Biochemist: What is the starting design, and how does it sit?

Structural biologist: It is a nanobody against a methylase from Propionibacteriaceae. All structures and outcomes here are predictions, and none is a measurement.

Biochemist: These are the sequences, each numbered sequentially rather than by an antibody scheme.

Target: MSRIIAGRAGGQRLTTPPGRLTRPTTDRVREGVFSALAAWNGTANEVPEVQLAGQAFCDLFAGSGAVALEAASRGATTVVAVDRDRCACNVMKDNSRTTRLRIEVSSQTVTAFLAQNHRVFDVVWFDPPYDLAADDMDSLILTACDGALAHNGLLVVERSRRSRDPRFPDGYESWNSRYGETVVYYAQRTGEPEVDAGREQQ

Starting nanobody: QVQLVESGGGLVQPGRSLRLSCAASGYISGGYIMAWYRQAPGKQRELVASILVGGLLYYADSVKGRFTISRDNGKNTVYLQMNSLKPEDTAVYYCNVRTRDYWGQGTQVTVSS

Predicted structure:
């Protein structure tokens, strides 16, 4: 069983889907990532309830919704959680009701969601199953970056330390943090270097 | 800018096949999502098939196993092979570059005896 760490619903417990064991994402990983998001937003000195205020957040492969609900608890204005598993989606809806945190649950594959999506998110969380084929993972990351991620948005990719590094589009910068067996990658668009952008005769 | 031109529609009997083409003119930078939509009379436009960035394919459940989307980068053309056509497939079919909001004018497909 997991819990919301901070924000409006901090400390409240979450149920997990009956046919699944607890995901390996720990409270430590979630706290580390949401602290990094607050720093990235420039809101680390605000109370947790507002650190994601004004942000649109998308949780791909959402599972029990722990990440999506954490974002909502920390003030994200729009939260969409995507999972193909009907049982997981029902658990997410129950957790949303119990915690009084609003999230939008989309019961479909991430492929179908991204194929149909017209919405843009400031933060996209991407935690694919370990058995997703590497080329499919690369295609989903590229597609999310093209169509779902805001121009100045942040992609967050959670992987096992045994997995190969994700590939990001040209023009992106990336970095990562390690939490035991989990590696979290962050990726965002770079602008043109100011020096190069200002030199037209070159 | 980019113009998309669909072709290959027509009237066919149930069980037959059609191949739709979408030729793009102009340049589309970066990776992009190509999609086929359809709109039947009195219905909302629906997504039929898509090629995602990097090549992963999506098909609506109603066409899975019967339709195949493909791309020929050398001809700057996207195709929709439609096999085992049913009267329910009757619609105007539109080609779209979804993340750039480019649309074609549509091509009519009518499946009727």
């Amino acid at each position: 069983m997991s819990r919301i760490i901070a924000g409006r619903a901090g400390g409240q417990r979450l149920t997990t889907p009956p046919g699944r064991l607890t995901r390996p994402t720990t409270d430590r990983v979630r706290e580390g990532v949401f602290s990094a998001l607050a720093a990235w937003n420039g809101t680390a000195n605000e109370v947790p309830e507002v650190q994601l205020a004004g942000q649109a957040f998308c949780d791909l492969f959402a599972g029990s919704g722990a990440v999506a609900l954490e974002a909502a608890s920390r003030g994200a204005t729009t939260v969409v959680a995507v999972d193909r598993d009907r049982c997981a989606c029902n658990v997410m809806k129950d957790n949303s009701r119990t915690t009084r945190l609003r999230i939008e649950v989309s019961s479909q594959t991430v492929t179908a969601f991204l194929a149909q999506n017209h919405r843009v998110f400031d933060v996209v969380w991407f935690d694919p199953p370990y058995d997703l084929a590497a080329d499919d993972m690369d295609s989903l990351i590229l597609t999310a970056c093209d169509g779902a991620l805001a121009h100045n948005g942040l992609l967050v990719v959670e992987r096992s330390r045994r997995s190969r590094d994700p590939r990001f589009p040209d023009g992106y910068e990336s970095w990562n943090s390690r939490y035991g067996e989990t590696v979290v990658y962050y990726a965002q668009r770079t602008g043109e270097p100011e020096v190069d952008a200002g030199r037209e005769q070159q | 800018q980019v113009q998309l031109v669909e072709s290959g529609g027509g009237l066919v009997q149930p069980g037959r096949s059609l191949r739709l083409s979408c030729a793009a003119s102009g340049y589309i930078s970066g990776g992009y999502i190509m999609a086929w939509y359809r709109q039947a009379p009195g219905k909302q436009r629906e997504l039929v098939a898509s090629i995602l960035v990097g090549g992963l394919l999506y098909y609506a459940d109603s066409v899975k196993g019967r339709f195949t989307i493909s791309r020929d980068n050398g001809k700057n053309t996207v195709y929709l092979q439609m096999n085992s056509l049913k009267p329910e497939d009757t619609a105007v079919y539109y080609c779209n570059v979804r993340t750039r909001d480019y649309w074609g004018q549509g091509t009519q497909v009518t499946v009727s005896s």

Structural biologist: The binder's CDR2 lies across the target helices bearing A115 and T143, flanked by CDR1's I33 and framework L47. CDR3 reaches target H118 and D146.

Biochemist: Does G54S/R98K strengthen the hold on the target?

Structural biologist: No, predicted binding gets much weaker. In the parent, our best design so far, CDR2's G54 grazes target S139 and L142, while CDR3's R98 hydrogen-bonds to the backbone of target L114 and N117. The variant has no reliable pose, and either substitution could be responsible.

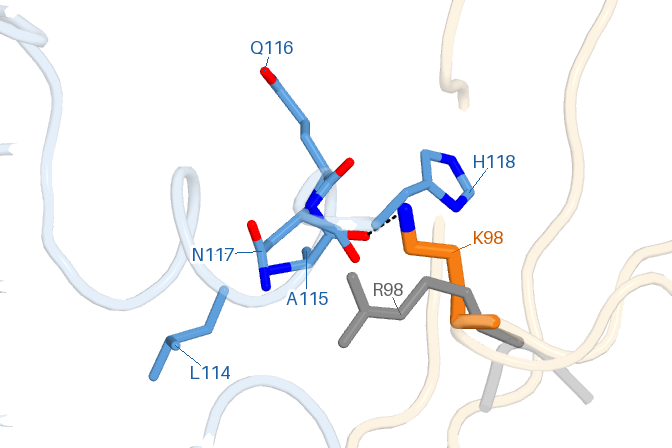
R98K beside target L114 through H118, with the old side chain gray, the new one orange and target residues blue. In every panel, a dashed line is a polar contact in that particular model; the text goes by what most predictions agree on, which may be fewer bonds.

Biochemist: I need a binder at least as good as the parent. Does V53F/R98I clear that bar?

Structural biologist: No, it is predicted to fall far short. CDR2's V53 nestles against target L142, T143 and D146, where phenylalanine may be too bulky. Isoleucine also lacks R98's side-chain hydrogen bonding. With no dependable pose, these effects cannot be separated.

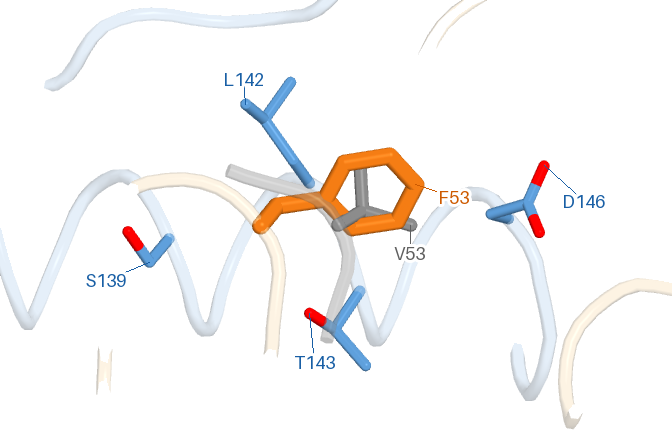
V53F with target S139, L142, T143 and D146.

Biochemist: What consequence does G31A/S50R have?

Structural biologist: Modelled binding becomes far weaker. CDR1's G31 only brushes target D146, and CDR2's S50 brushes target A115. Larger side chains might crowd these spots, but no clear pose emerges to confirm that.

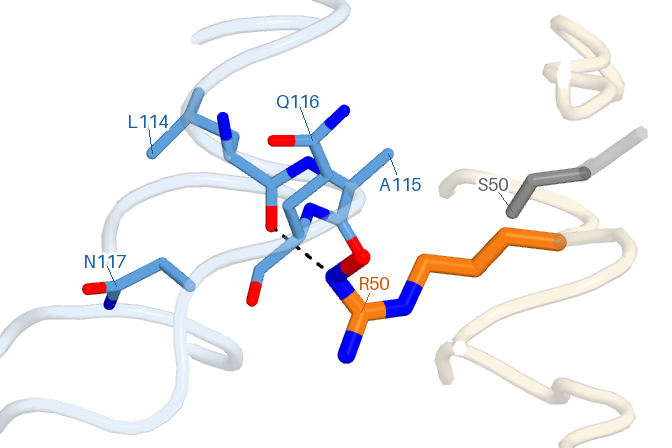
S50R near target L114 through N117.

Biochemist: Is S29K/L57A neutral?

Structural biologist: No, it is predicted to be detrimental. CDR1's position 29 goes from no stable contact to a salt bridge with target E194, while CDR2's position 57 still skims target T111. Binder L47 loses target A115, however, so the new charge pair may not repay disturbed packing.

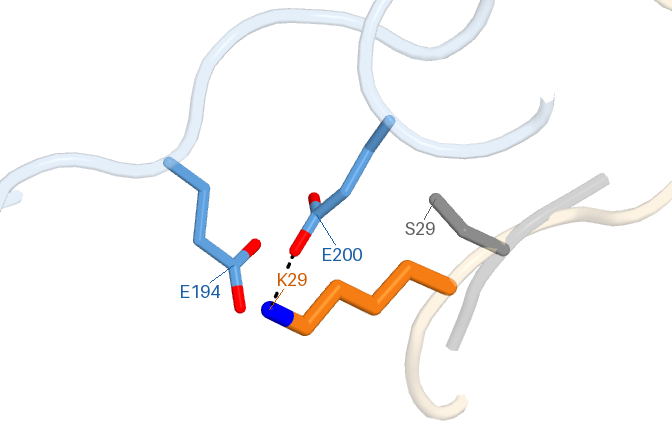
S29K with target E194 and E200.

Biochemist: Does V53A strengthen binding?

Structural biologist: No, computed binding gets much weaker, with no trustworthy pose. Alanine can still offer V53's backbone hydrogen bonds to target S139 and T143, so the likelier loss is valine's branched packing against that helix.

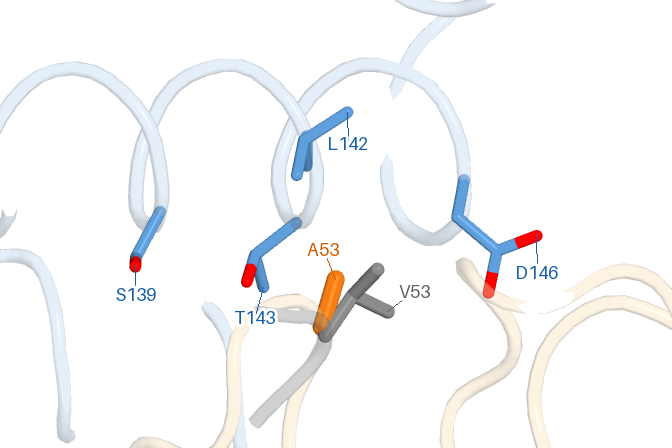
V53A with target S139, L142, T143 and D146.

Biochemist: Is Y58R at least as good as the parent?

Structural biologist: No, the prediction falls far short and settles on no pose. CDR2's Y58 covers target A112 and A115. Those small nonpolar side chains probably suit a flat ring better than a flexible, charged arginine.

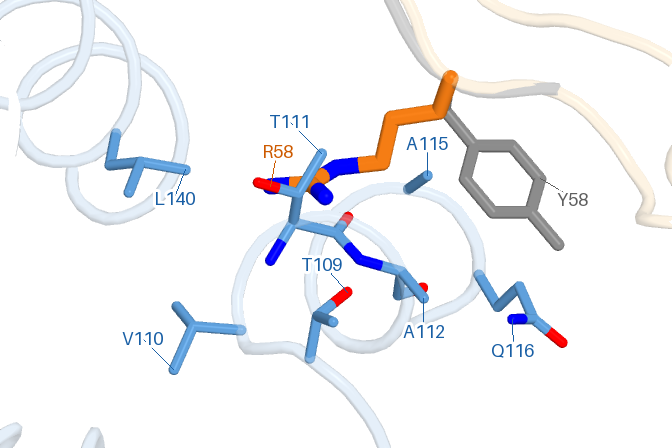
Y58R laid onto the parent's pose, near target T111, A112, A115 and Q116.

Biochemist: What does L56F/R100Y do to binding?

Structural biologist: It becomes much weaker in the prediction. CDR2's L56 fits among target T111, D136 and L140, while CDR3's R100 has no lasting contact. The rigid phenylalanine may fit poorly, but the variant's placement is uncertain and neither substitution is isolated.

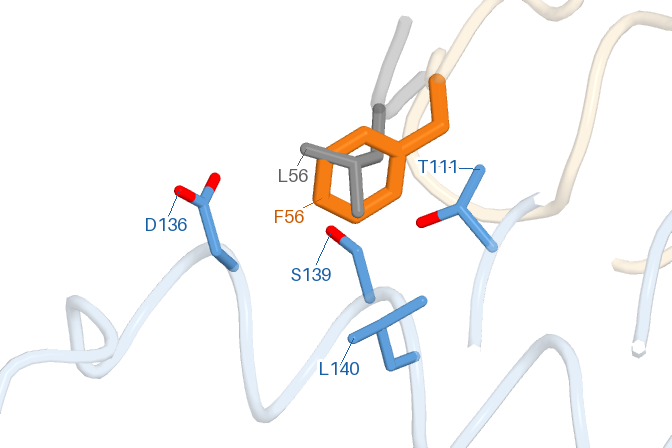
L56F with target T111, D136, S139 and L140.

Biochemist: Is L56Q/T99R a neutral change?

Structural biologist: No, it is expected to be highly detrimental. Glutamine makes L56's nonpolar contact polar, and arginine replaces CDR3's T99, which hydrogen-bonds to target D146. Arginine could pair with that acid in principle, but no credible pose results.

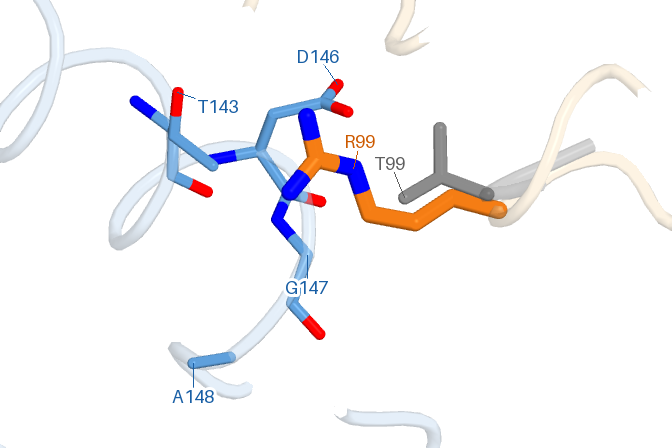
T99R laid onto the parent's pose, near target T143, D146, G147 and A148.

Biochemist: Does I33F/Y58S tighten the hold?

Structural biologist: No, predicted binding weakens sharply, leaving no convincing pose. Phenylalanine enlarges I33 where it rests on target T143, and serine removes the ring covering target A112 and A115. Either could spoil the fit.

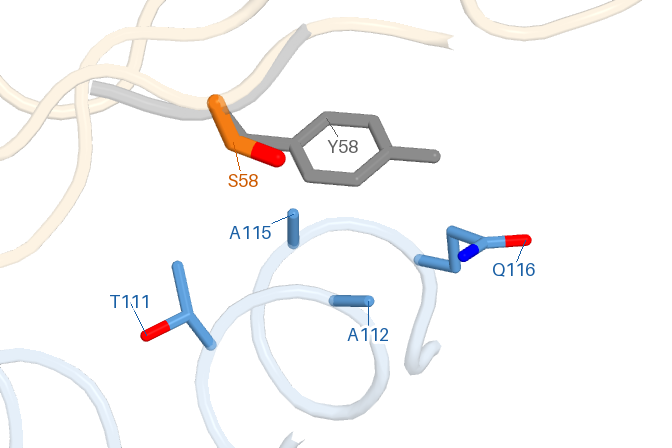
Y58S laid onto the parent's pose, near target T111, A112, A115 and Q116.

Biochemist: Does L56P match the parent or better?

Structural biologist: No, it is computed to fall far short, without a settled pose. Proline gives up leucine's reach and constrains a backbone that hydrogen-bonds to target S139. Either may matter.

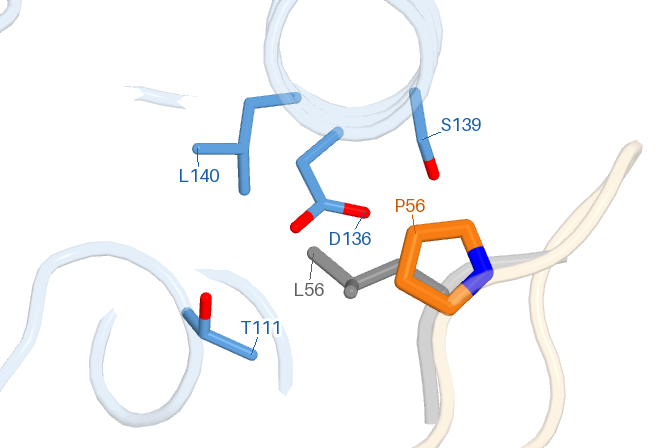
L56P laid onto the parent's pose, near target T111, D136, S139 and L140.

Biochemist: What follows from T99N?

Structural biologist: Predicted binding becomes weaker. Asparagine touches and hydrogen-bonds to target D146 just as threonine does, so the contacts don't explain the drop.

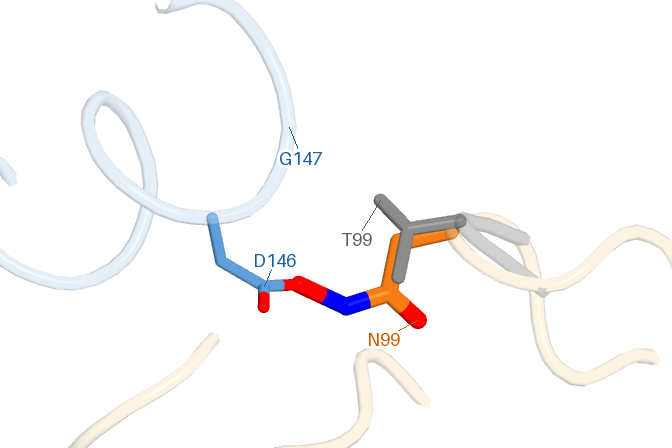
T99N with target D146 and G147.

Biochemist: Is Y32H/R98P neutral?

Structural biologist: No, it is predicted to be beneficial, and becomes the parent. CDR1's Y32 only grazes target D146, whereas histidine packs against it and forms a hydrogen bond. Binder I33 gains a backbone bond to the same acid, though it loses target T143, and binder L52 loses target A115. Proline gives up R98's contacts, so those are evidently dispensable here. Neither substitution can take sole credit.

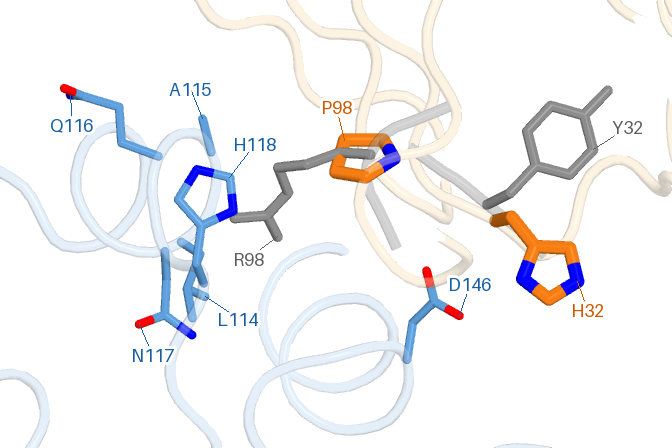
Y32H/R98P with target L114 through H118 and D146.

Biochemist: Does T99Y strengthen binding?

Structural biologist: Yes, it strengthens modelled binding and is carried forward. Threonine contacts target D146 and G147; tyrosine hydrogen-bonds to target N117 and lies against H118, G147 and A148. Its long, polar-tipped ring seems suited to spanning that gap. Binder Y37 also gains a hydrogen bond to target H118, and binder R100 one to target D146's backbone.

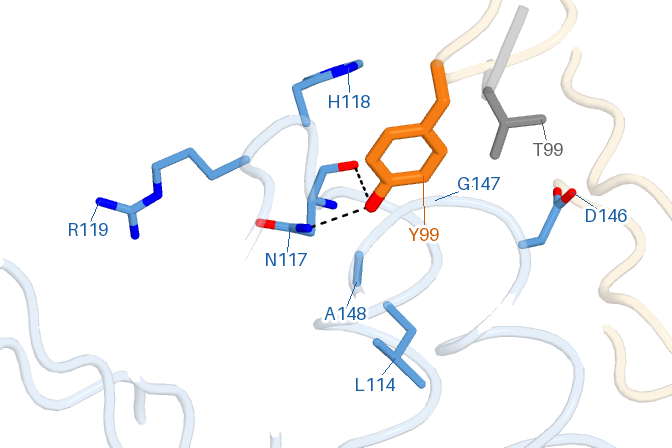
T99Y with target N117, H118, D146, G147 and A148.

Biochemist: Does Y58V/Y99W at least equal the new parent?

Structural biologist: No, it is predicted to fall short. Valine keeps target A115 but loses A112 and Q116. Tryptophan loses Y99's bonds to target N117 and merely skims D146 and R199. The pose shifts, and binder L56 loses its bond to target S139. Both substitutions shed contacts, so both may contribute.

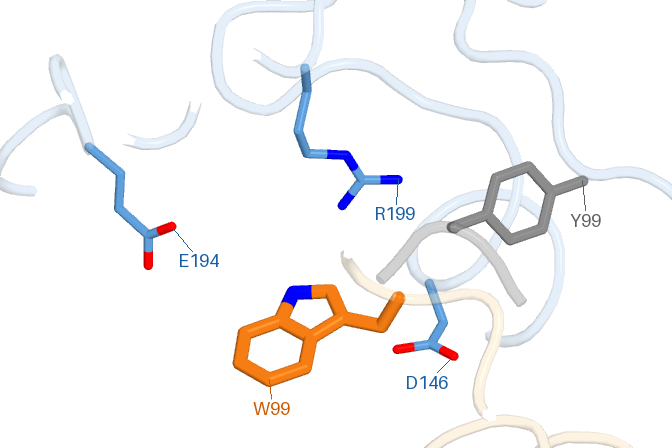
Y99W near target D146, E194 and R199, with the old binder laid onto the new pose.

Biochemist: What effect does I33A have?

Structural biologist: Essentially none; predicted binding is about unchanged, and the parent keeps isoleucine. Alanine loses the packing on target D146 but retains the backbone hydrogen bond, suggesting that the backbone matters more here.

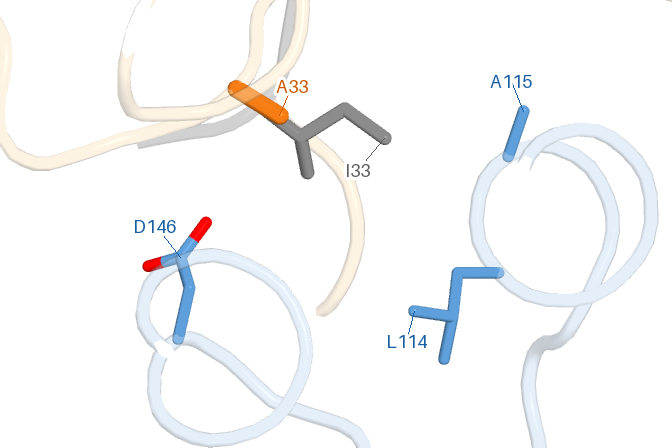
I33A with target L114, A115 and D146.

Biochemist: Is G31N/R100Y neutral?

Structural biologist: No, it is computed to be beneficial, and is kept. Position 31 still just brushes target D146. Position 100 trades arginine's salt bridge with D146 for tyrosine's hydrogen bond to target E194 and packing on A197. The pose shifts: binder Y37 and P98 settle against target H118, and G54 replaces V53 and L56 in backbone bonding to target S139. Reaching the E194 loop may help, though the substitutions aren't separated. R100Y also appears in the earlier losing pair, so context seems to matter.

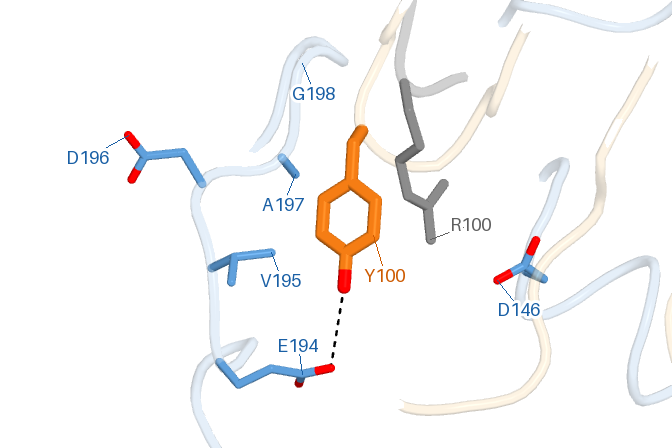
R100Y with target D146 and E194 through G198.

Biochemist: Which design is best overall?

Structural biologist: The one carrying G31N/Y32H/R98P/T99Y/R100Y. Its predicted binding is far better than the start's, with a confidently modelled interface.

Final nanobody: QVQLVESGGGLVQPGRSLRLSCAASGYISGNHIMAWYRQAPGKQRELVASILVGGLLYYADSVKGRFTISRDNGKNTVYLQMNSLKPEDTAVYYCNVPYYDYWGQGTQVTVSS

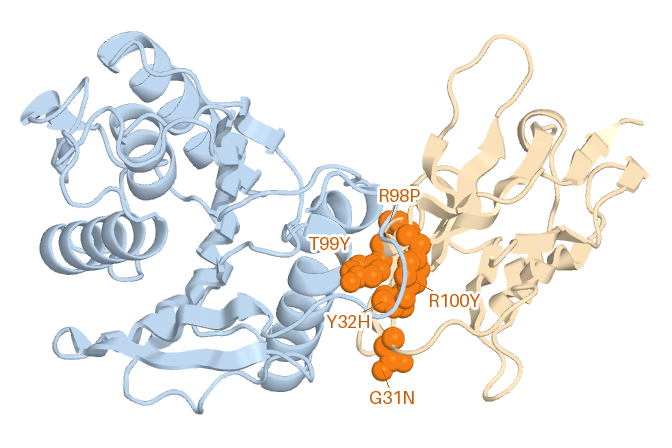
The final complex, with the target pale blue, the binder pale orange and side chains that differ from the start as orange spheres.

Biochemist: So what does this target want from a binder?

Structural biologist: The predictions favor nonpolar packing on its helices: in the binder, branched V53 against target L142 and T143, leucine at 56 against L140, and tyrosine at 58 over A112 and A115, supported by L47 and L52. Target D146 takes hydrogen bonds from binder H32 and the backbone at 33, where alanine also serves. Binder Y37, P98 and W103 gather around target H118, while Y100 reaches target E194. Tyrosine is favored at binder 99, although in the final pose it rests on target D146 instead of bonding to N117.

The predictions argue against shrinking binder V53, putting proline at 56, arginine at 58 or asparagine at 99. Other replacements at 53, 56 and 58 lose only in pairs, so they are less certain warnings. An added salt bridge is no guarantee of better predicted binding.